The target is ATP synthase subunit delta from *Chlorobium chlorochromatii*, possibly one domain of it; in bacteria this subunit belongs to the stalk that joins the two halves of the enzyme. Every structure and outcome here is computed by a prediction model; nothing is measured in an assay.

Target sequence: MSVVIASRRYANALLSVVEESNTIDKTLDEMNAISEVLHHSRDLVHALKSPLISYDKKIHIVEEVFKGRVSETVMFFLKLVGKKNRLGHLPHIVDEFKNLLDEDRGIINVDITSAVELSDEQANELVATIANMSGKQVRATLTVNEELIAGAAVKIADTIIDGTVRHQLSKLRSSLVAA

The site is mostly helical. One stretch runs from R9 to V17, and another carries F76, F77 and L80 beside the lysines K79, K83 and K84. Between them lie the loop residues V18, E19, E20 and S71, with T23, K26 and T73 close by. It is a greasy patch with a positively charged rim.

The binder is a 69-residue minibinder whose helices 1 and 2 face this site.

Starting binder sequence: SRELRMKREKLYHMKFEIAEAEGPLTEDEKATLVSVQRFLENNPNASLAELERMRRRLAKVEEARAARQ

In silico complex, binder last:
């Protein structure tokens, strides 16, 4: 609870500061670059989470890793997070920033899991139906999981679809299975 | 200079502390944060006097928020 709340508050603070500047897209690019570095360096993530490393040293690590790769705004944001001893949450903070920006732009992220690979036509139809039902732009990630239970050929999950939309998706899911 | 960098760092620190804090910002307070951010972006060579003026604007926001709590 506190990790999620704190991460969203830091992300929202950054977004609110850059939202009316010309740097929103540049900041998103920098958040993506930070995410890539964290994804490919388990040692960095471990160091940032370690209780054995002082917050001052964590700040120094971040400065050295990201110097010249991020704007002054993002660098000082990272230093603020470090002074609060929250750099261990940095992956979550980056994810929350991207989520908040998607929300502002009317984008929903939808994970579609199917027992078998969907054809391009099937996938496009499903995405279009979700977009029409939600009134939002859809960014879909398709995954095949052959271990899905028989009769549940397609599983759809997202973070912001409400129960009304879920009911409409259930009807669509049943139509796809019957084919 | 070092002194200029420290002043800029202080402004970023104050701004993010205000933006992260609990409780809603008023529209005037939001406008101040945005104005200071735009100033920092557009004035990399701002004088100490200009930076101090920005600091005082942020300090007024801090004072107003403390008075409401």
């Amino acid at each position: 609870m506190s990790v999620v709340i704190a991460s969203r508050r830091y992300a929202n603070a950054l977004l609110s500061v850059v939202e009316e500047s010309n740097t929103i897209d540049k900041t998103l690019d920098e958040m993506n670059a930070i995410s890539e570095v964290l994804h490919h360096s388990r040692d960095l993530v471990h160091a940032l989470k370690s209780p054995l490393i002082s917050y001052d040293k964590k700040i120094h690590i971040v400065e050295e890793v990201f110097k010249g790769r991020v704007s002054e705004t993002v660098m000082f944001f990272l230093k603020l997070v470090g002074k609060k001893n929250r750099l261990g949450h940095l992956p979550h903070i980056v994810d929350e920033f991207k989520n908040l920006l998607d929300e502002d732009r009317g984008i929903i992220n939808v994970d579609i899991t199917s027992a078998v690979e969907l054809s391009d036509e099937q996938a496009n139809e499903l995405v279009a139906t979700i977009a029409n039902m939600s009134g939002k732009q859809v960014r879909a990630t398709l995954t095949v999981n052959e271990e899905l239970i028989a009769g549940a050929a397609v599983k759809i999950a997202d973070t912001i679809i409400d129960g009304t939309v879920r009911h409409q998706l259930s009807k669509l899911r049943s139509s796809l299975v019957a084919a | 200079s070092r002194e200029l960098r420290m002043k800029r760092e202080k402004l970023y620190h104050m701004k993010f502390e205000i933006a992260e804090a609990e409780g809603p910002l008023t529209e005037d307070e939001k406008a101040t944060l945005v104005s200071v951010q735009r100033f920092l972006e557009n004035n990399p060579n701002a004088s100490l006097a200009e930076l101090e003026r920005m600091r005082r604007r942020l300090a007024k926001v801090e004072e107003a928020r403390a008075a409401r709590q």

In the starting model, binder F16 sits among L14, V17, F76, F77 and L80 of the target. Around it, binder R8 pairs with E72, E9 with K79 and K83, E17 with K84, and E20 with R9. From helix 2, Q37 and E41 reach T73, S21 and T23. This is the first parent.

Is the F16W, E20Q, A21Y, E41L variant predicted to bind the target more strongly?

Prediction: No, it appears to bind much more weakly. The model finds no reliable placement, so there are no new contacts to read. In the parent, F16 fills the greasy patch, E20 pairs with R9 and E41 hydrogen-bonds to S21 and T23, while A21 in the loop only grazes R9. The mutations give up both acids, which may matter beside R9, but the four are not separated. The parent stays.

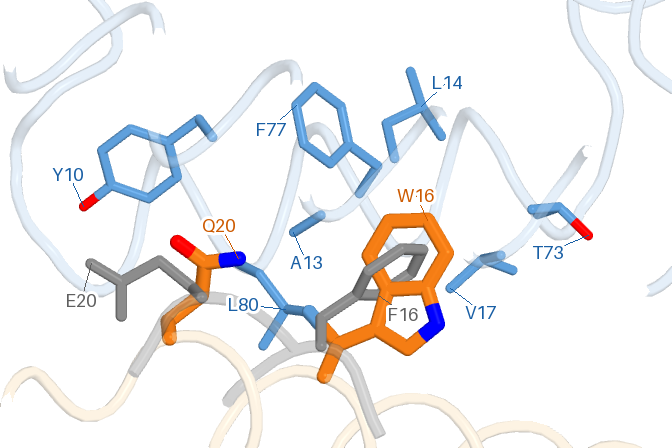
F16W and E20Q in close-up, with the old side chains gray, the new ones orange and target residues including Y10, L14, F77 and L80 blue. Only one of the repeated predictions is pictured each time, with dashes for its possible hydrogen bonds; a bond that most other predictions lack is treated as absent in the text.

Thinking about R8N and H13W for the binder: worth it?

Prediction: Probably not; binding is predicted to fall sharply. Both positions are on helix 1. R8 forms a salt bridge with target E72, and asparagine, being uncharged, cannot. H13 has only slight contact with L80 and K83, where tryptophan is far bulkier. Either change could contribute, and without a dependable pose the contacts cannot say which. The parent is unchanged.

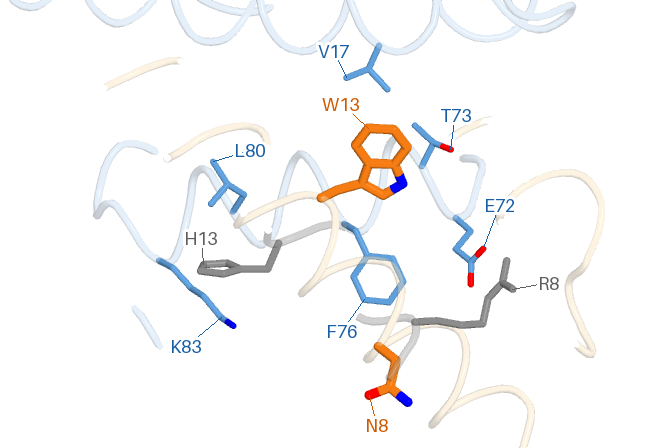
H13W and R8N laid onto the earlier design's pose, near E72, L80 and K83 of the target.

Predict the outcome of F16Y, A21M, E22W and Q37L on complex formation with the target.

Prediction: Complex formation is predicted to be strongly disfavoured. F16 is the buried aromatic of helix 1; A21 and E22 are in the loop after it, with E22 paired to R9; Q37 on helix 2 packs on V17 and hydrogen-bonds to T73. Leucine cannot make that hydrogen bond, and tryptophan cannot replace the charge at 22. Those are plausible costs, not proven ones, as the variant has no trustworthy pose. It is set aside.

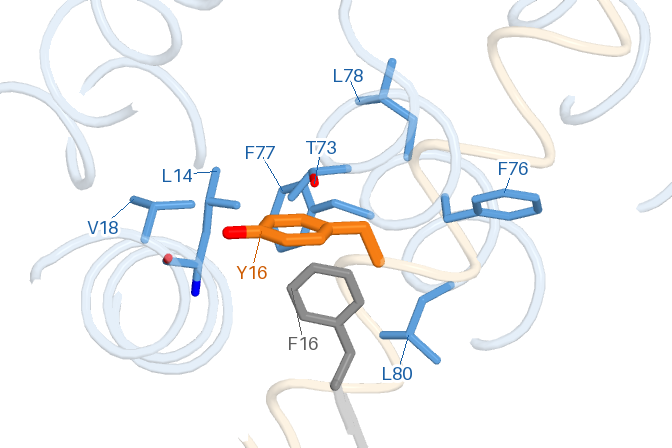
F16Y laid onto the earlier design's pose, among L14, F76, F77 and L80 of the target.

Tighter or looser binding after Q37N and R38N?

Prediction: Tighter, by a clear margin. Both residues are on helix 2. N37 keeps the packing on V17 and the hydrogen bond to T73, and now packs on T73 too. N38 hydrogen-bonds to target E20, where R38 had bonded to that residue's backbone. Nearby, E41 shifts its hydrogen bonds to S71 and T73, while E9 loses its salt bridge with K79. The shorter amide at 37 probably suits this polar edge, though the pair is untested singly. Both mutations carry forward into the new parent.

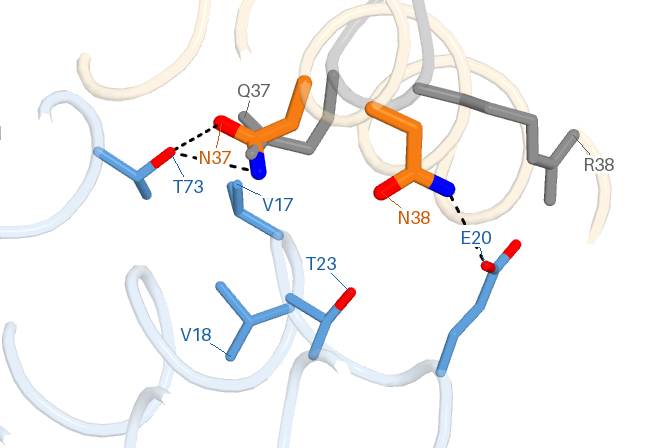
Q37N and R38N beside V17, E20 and T73 of the target.

Is the interaction with the target likely to be reinforced by E9G, F16Y, E22K and E41I?

Prediction: No, likely undermined, and badly. In the parent, E9 packs on F76, F16 fills the greasy patch, E22 grazes R9 and E41 hydrogen-bonds to S71 and T73. Glycine has no side chain to pack, isoleucine cannot hydrogen-bond through its side chain, and lysine puts a positive charge near positive R9. Any of these may hurt; the model offers no settled complex to tell them apart. The parent holds.

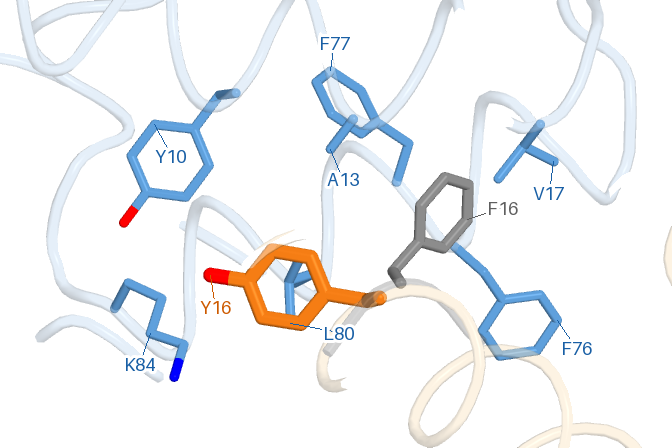
F16Y laid onto the earlier design's pose, near Y10, V17, F77 and L80 of the target.

What's the binding outcome of E9N and E41N?

Prediction: A large reduction. E9, on helix 1, lies against F76; E41, on helix 2, hydrogen-bonds to S71 and to both the side chain and backbone of T73. Asparagine is polar but uncharged and shorter than glutamate, so it may not reach as well in either place. That is an inference, since the predicted complex is too uncertain to show it. The parent remains.

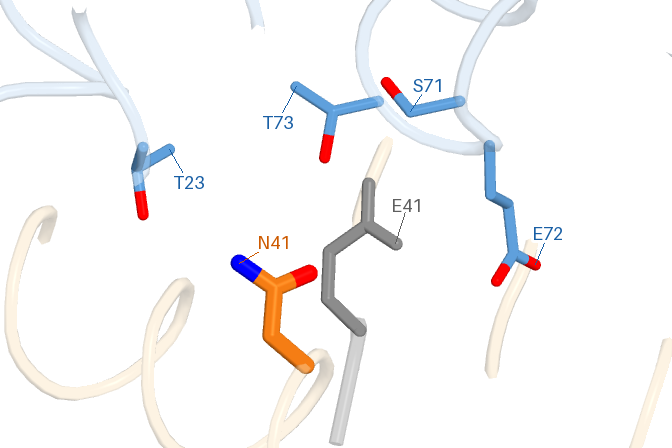
E41N beside T23, S71, E72 and T73 of the target.

Is the Y12F, N38R variant predicted to bind the target more strongly?

Prediction: No, it appears to bind more weakly. This time the pose is readable. F12, on helix 1, still packs on E72, T73 and F76, but the hydrogen bond to E72 is gone, as expected when the hydroxyl is removed. On helix 2, R38 merely grazes E20 where N38 had hydrogen-bonded to it, and E41 loses its bond to S71. The loss belongs to the pair. The parent keeps Y12 and N38.

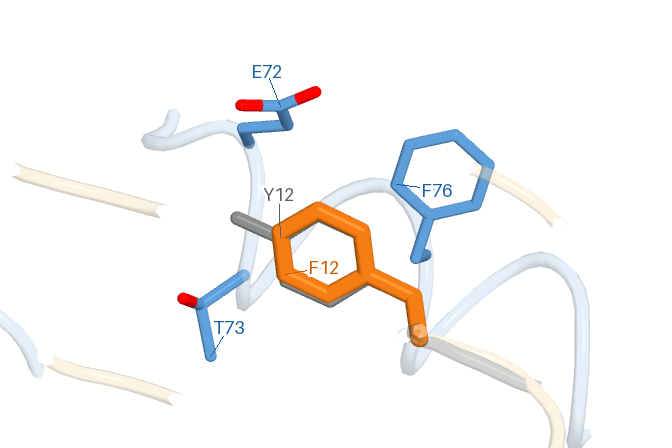
Y12F beside E72, T73 and F76 of the target.

Thinking about H13E and N37H for the binder: worth it?

Prediction: Probably not; a steep drop in binding is predicted. E13 does gain a salt bridge with K83. On helix 2, however, H37 keeps only V17 and loses T73, both the packing and the hydrogen bond. Elsewhere E17 leaves L80, K30 loses its salt bridge with E19, and E41 loses S71. One new charge pair does not appear to make up for these losses. The parent stands.

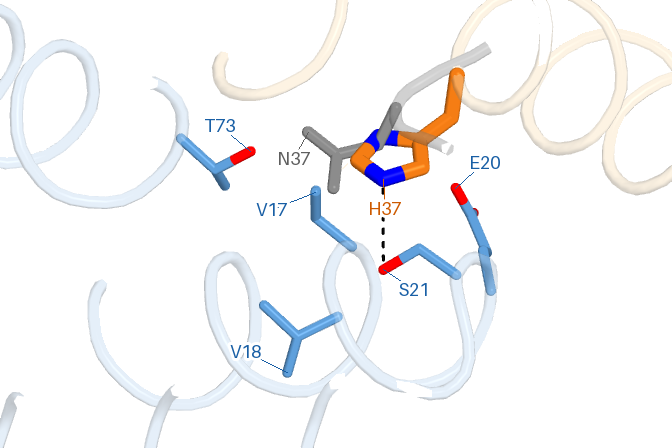
N37H beside V17, E20 and T73 of the target.

Predict the outcome of K15F and E41N on complex formation with the target.

Prediction: Complex formation is predicted to be heavily disfavoured. K15, on helix 1, packs on V17, and E41 supplies hydrogen bonds to S71 and T73 from helix 2. Phenylalanine might be expected to like V17, so greasiness alone is evidently no guarantee. With no clear pose, the contacts don't explain the result or divide the blame. Neither mutation is kept.

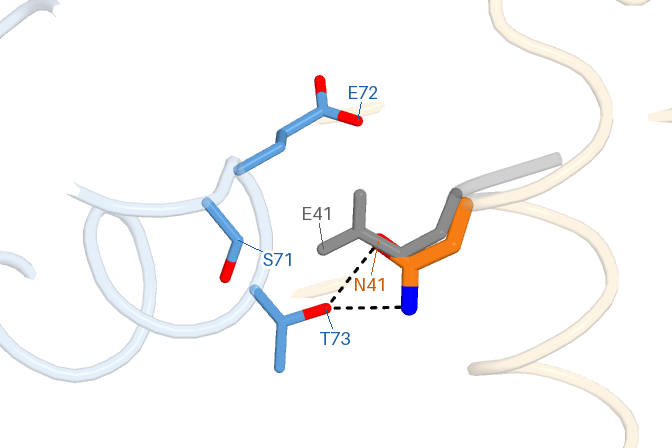
E41N beside S71, E72 and T73 of the target.

Tighter or looser binding after H13Y, K30R, V34Y and N37Y?

Prediction: Looser, by a wide margin. H13 hardly contacts the target; on helix 2, K30 pairs with E19, V34 packs on V17 and E20, and N37 holds V17 and T73. K30R preserves the positive charge, but three tyrosines add considerable bulk. Crowding is a reasonable suspicion, although the model gives no firm arrangement to confirm it. The parent is retained.

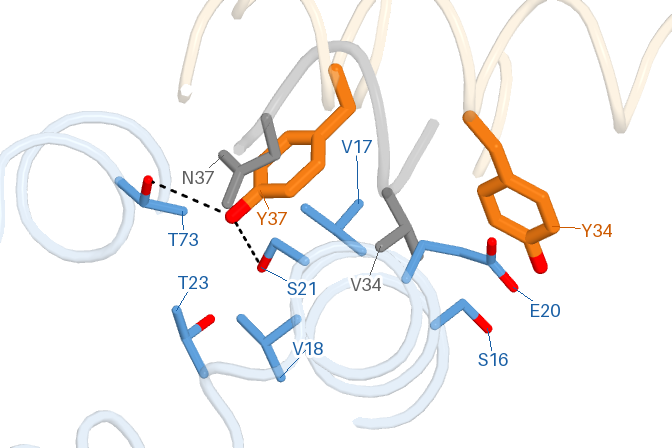
N37Y and V34Y near V17, V18, E20 and T73 of the target.

Is the interaction with the target likely to be reinforced by R5Y, K7A, H13S and K15A?

Prediction: Yes, likely reinforced, and plainly so. All four are on helix 1. R5 has no steady contact, while Y5 packs on F76 and hydrogen-bonds to K79: an aromatic ring against an aromatic, with a polar group for the lysine. A7 touches nothing, as K7 did; S13 still only brushes L80; A15 loosens its hold on V17. E41 gives up its bonds to S71 and the T73 backbone. Y5 is the likeliest source of the gain, but the four arrive together, and together they join the parent.

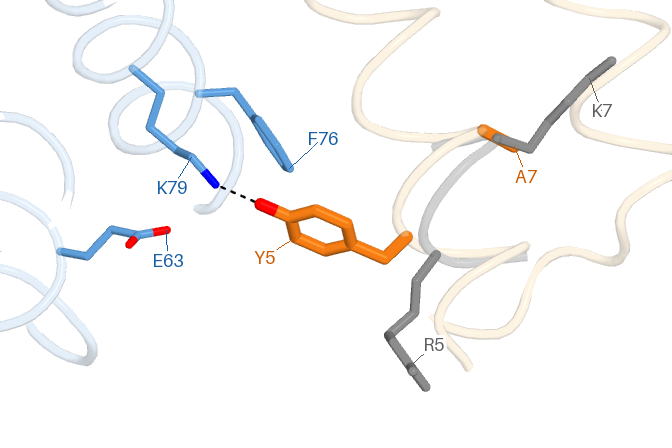
R5Y and K7A near E63, F76 and K79 of the target.

What's the binding outcome of E9Q, A19H, E20K and K30E?

Prediction: A severe reduction. In the parent, E9 pairs with K83 and K30 with E19, A19 packs on A13, and E20 hydrogen-bonds to Y10. The mutations remove the charge at 9, place lysine near R9 and set glutamate facing E19. Lost or clashing charges are a sensible inference, yet no reliable pose backs it, and histidine's extra size at 19 could also count. The parent stays put.

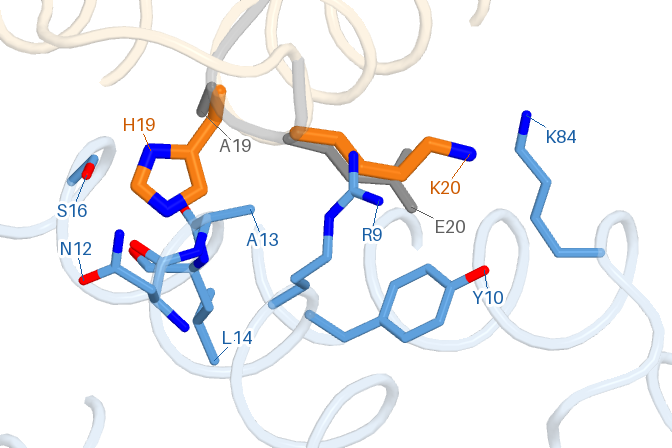
E20K and A19H laid onto the earlier design's pose, near R9, Y10 and A13 of the target.

Is the Y12N, F16G, E20H, N38I variant predicted to bind the target more strongly?

Prediction: No, it appears to bind far more weakly. Y12 packs on E72, T73 and F76; F16 packs on L14, V17, F77 and L80; E20 sits on Y10; N38 has no steady contact in this parent. Glycine leaves nothing to fill the greasy patch, and asparagine has no ring to replace tyrosine's. These are likely costs, but the mutations are not isolated and the pose is unresolved. The parent is kept.

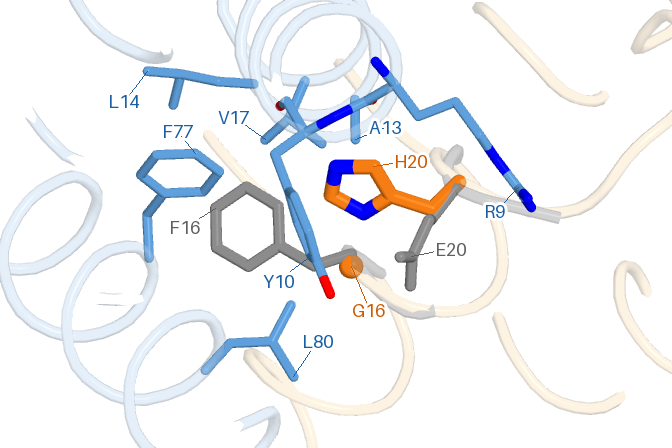
F16G and E20H laid onto the earlier design's pose, near R9, Y10, L14 and F77 of the target.

Thinking about E9M and L40A for the binder: worth it?

Prediction: Probably not; binding is predicted to fall. M9 still packs on F76 and adds E72, but the salt bridge with K83 disappears, since methionine has no charge. A40, on helix 2, grazes E72 just as L40 did. Y5 loses both F76 and K79, and L20's predecessor, E20, no longer packs on Y10. New packing by F16, V34 and E41 does not appear to compensate. The parent retains E9 and L40.

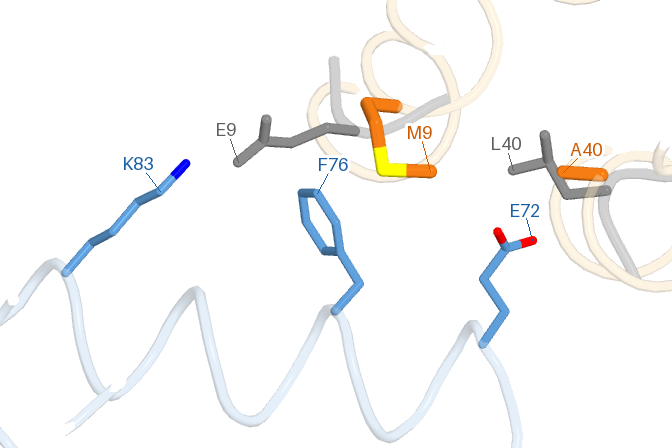
E9M and L40A near E72, F76 and K83 of the target.

Predict the outcome of E20L and E22Q on complex formation with the target.

Prediction: Complex formation is predicted to be clearly favoured. L20, near the end of helix 1, keeps its backbone hydrogen bond to R9 and its packing on Y10. It loses the hydrogen bond to Y10 but gains packing on A13. A greasy side chain plausibly suits that alanine and tyrosine. Q22, in the loop, drops E22's faint touch on R9. The contacts point to L20, though the two are not tested apart. Both enter the parent.

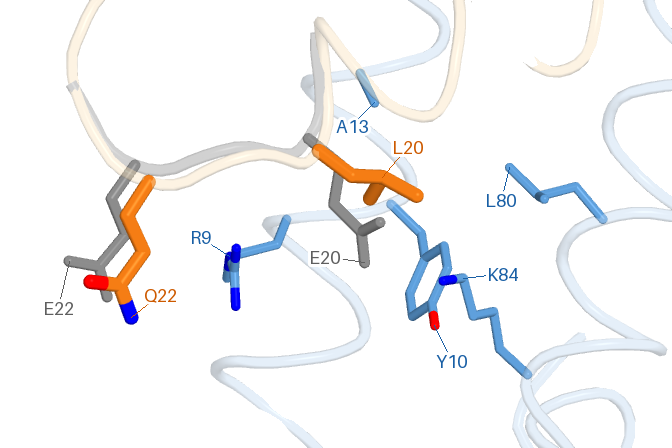
E20L and E22Q near R9, Y10 and A13 of the target.

Tighter or looser binding after A15S, F16Y, E17L and E41V?

Prediction: Neither, really. Y16 keeps F16's packing and adds a hydrogen bond to the backbone of T73. L17 trades the salt bridge with K84 for packing on L80. V41 packs on T23 but loses the salt bridge with K26 and the hydrogen bond to T73; N37 also stops packing on T73. S15 brushes V17 much as A15 did. Gains and losses may roughly cancel. The parent is not replaced.

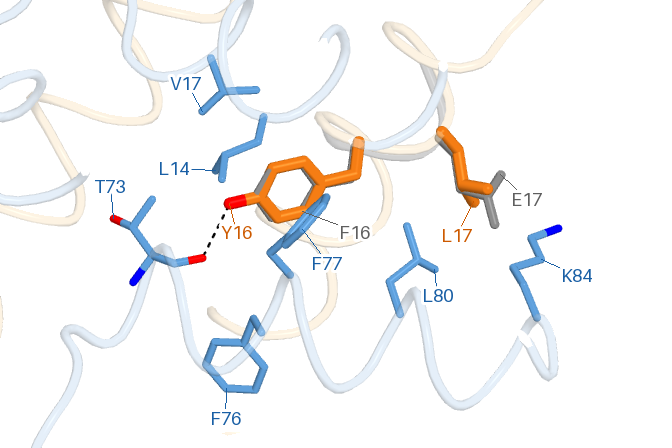
F16Y and E17L among L14, T73, F77, L80 and K84 of the target.

Is the interaction with the target likely to be reinforced by K30H and N37V?

Prediction: No, likely undermined, and strongly. Both are on helix 2. K30 forms a salt bridge with E19, which histidine, often uncharged, would hold less dependably. N37 packs on V17 and T73 and hydrogen-bonds to T73; valine can pack but cannot make that bond. Either loss could matter, and the uncertain pose leaves their shares open. The parent is unchanged.

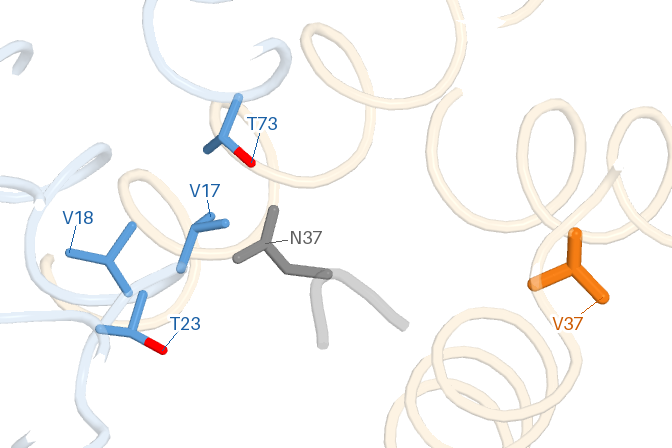
N37V laid onto the earlier design's pose, near V17, T23 and T73 of the target.

The overall best is therefore the parent carrying R5Y, K7A, H13S, K15A, E20L, E22Q, Q37N and R38N. Its predicted gain over the starting design is large, and its modelled interface is confident.

Final binder sequence: SRELYMAREKLYSMAFEIALAQGPLTEDEKATLVSVNNFLENNPNASLAELERMRRRLAKVEEARAARQ

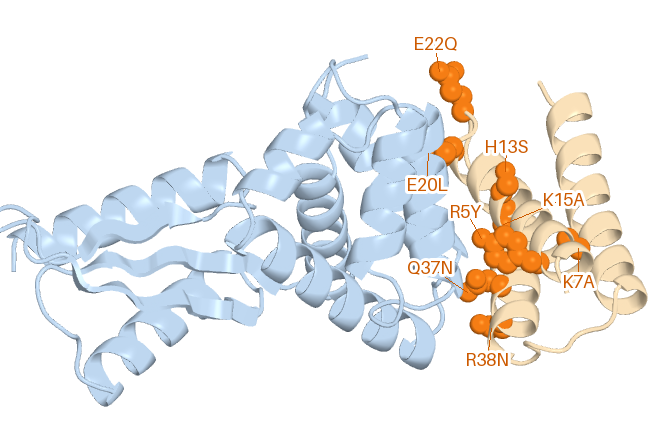
The whole final complex, with the target pale blue, the binder pale orange and the side chains that differ from the start shown as orange spheres.

What does this target want from a binder? The predictions favor an aromatic at 16 for the patch of L14, V17, F77 and L80. Phenylalanine is the safe choice; tyrosine appears in two failing groups but also in one that holds level. They favor tyrosine at 12, with its ring and hydroxyl, and tyrosine at 5 to meet F76 and K79. Near Y10 and A13, leucine at 20 looks better than the polar or charged residues tried.

Around that core, charge should match charge: glutamate at 9 for K83, arginine at 8 for E72, lysine at 30 for E19. Every replacement at these three falls, though always in company. At 37, asparagine does best, while leucine, histidine, tyrosine and valine all sit in losing groups. Glutamate at 41 is favored more tentatively, since valine there is part of a group that breaks even.

What to avoid, on these predictions, is bulk at 13 and 15, where small residues are tolerated, and the loss of several polar or charged contacts at once. Most mutations were tried in groups, so these are leanings to test one at a time.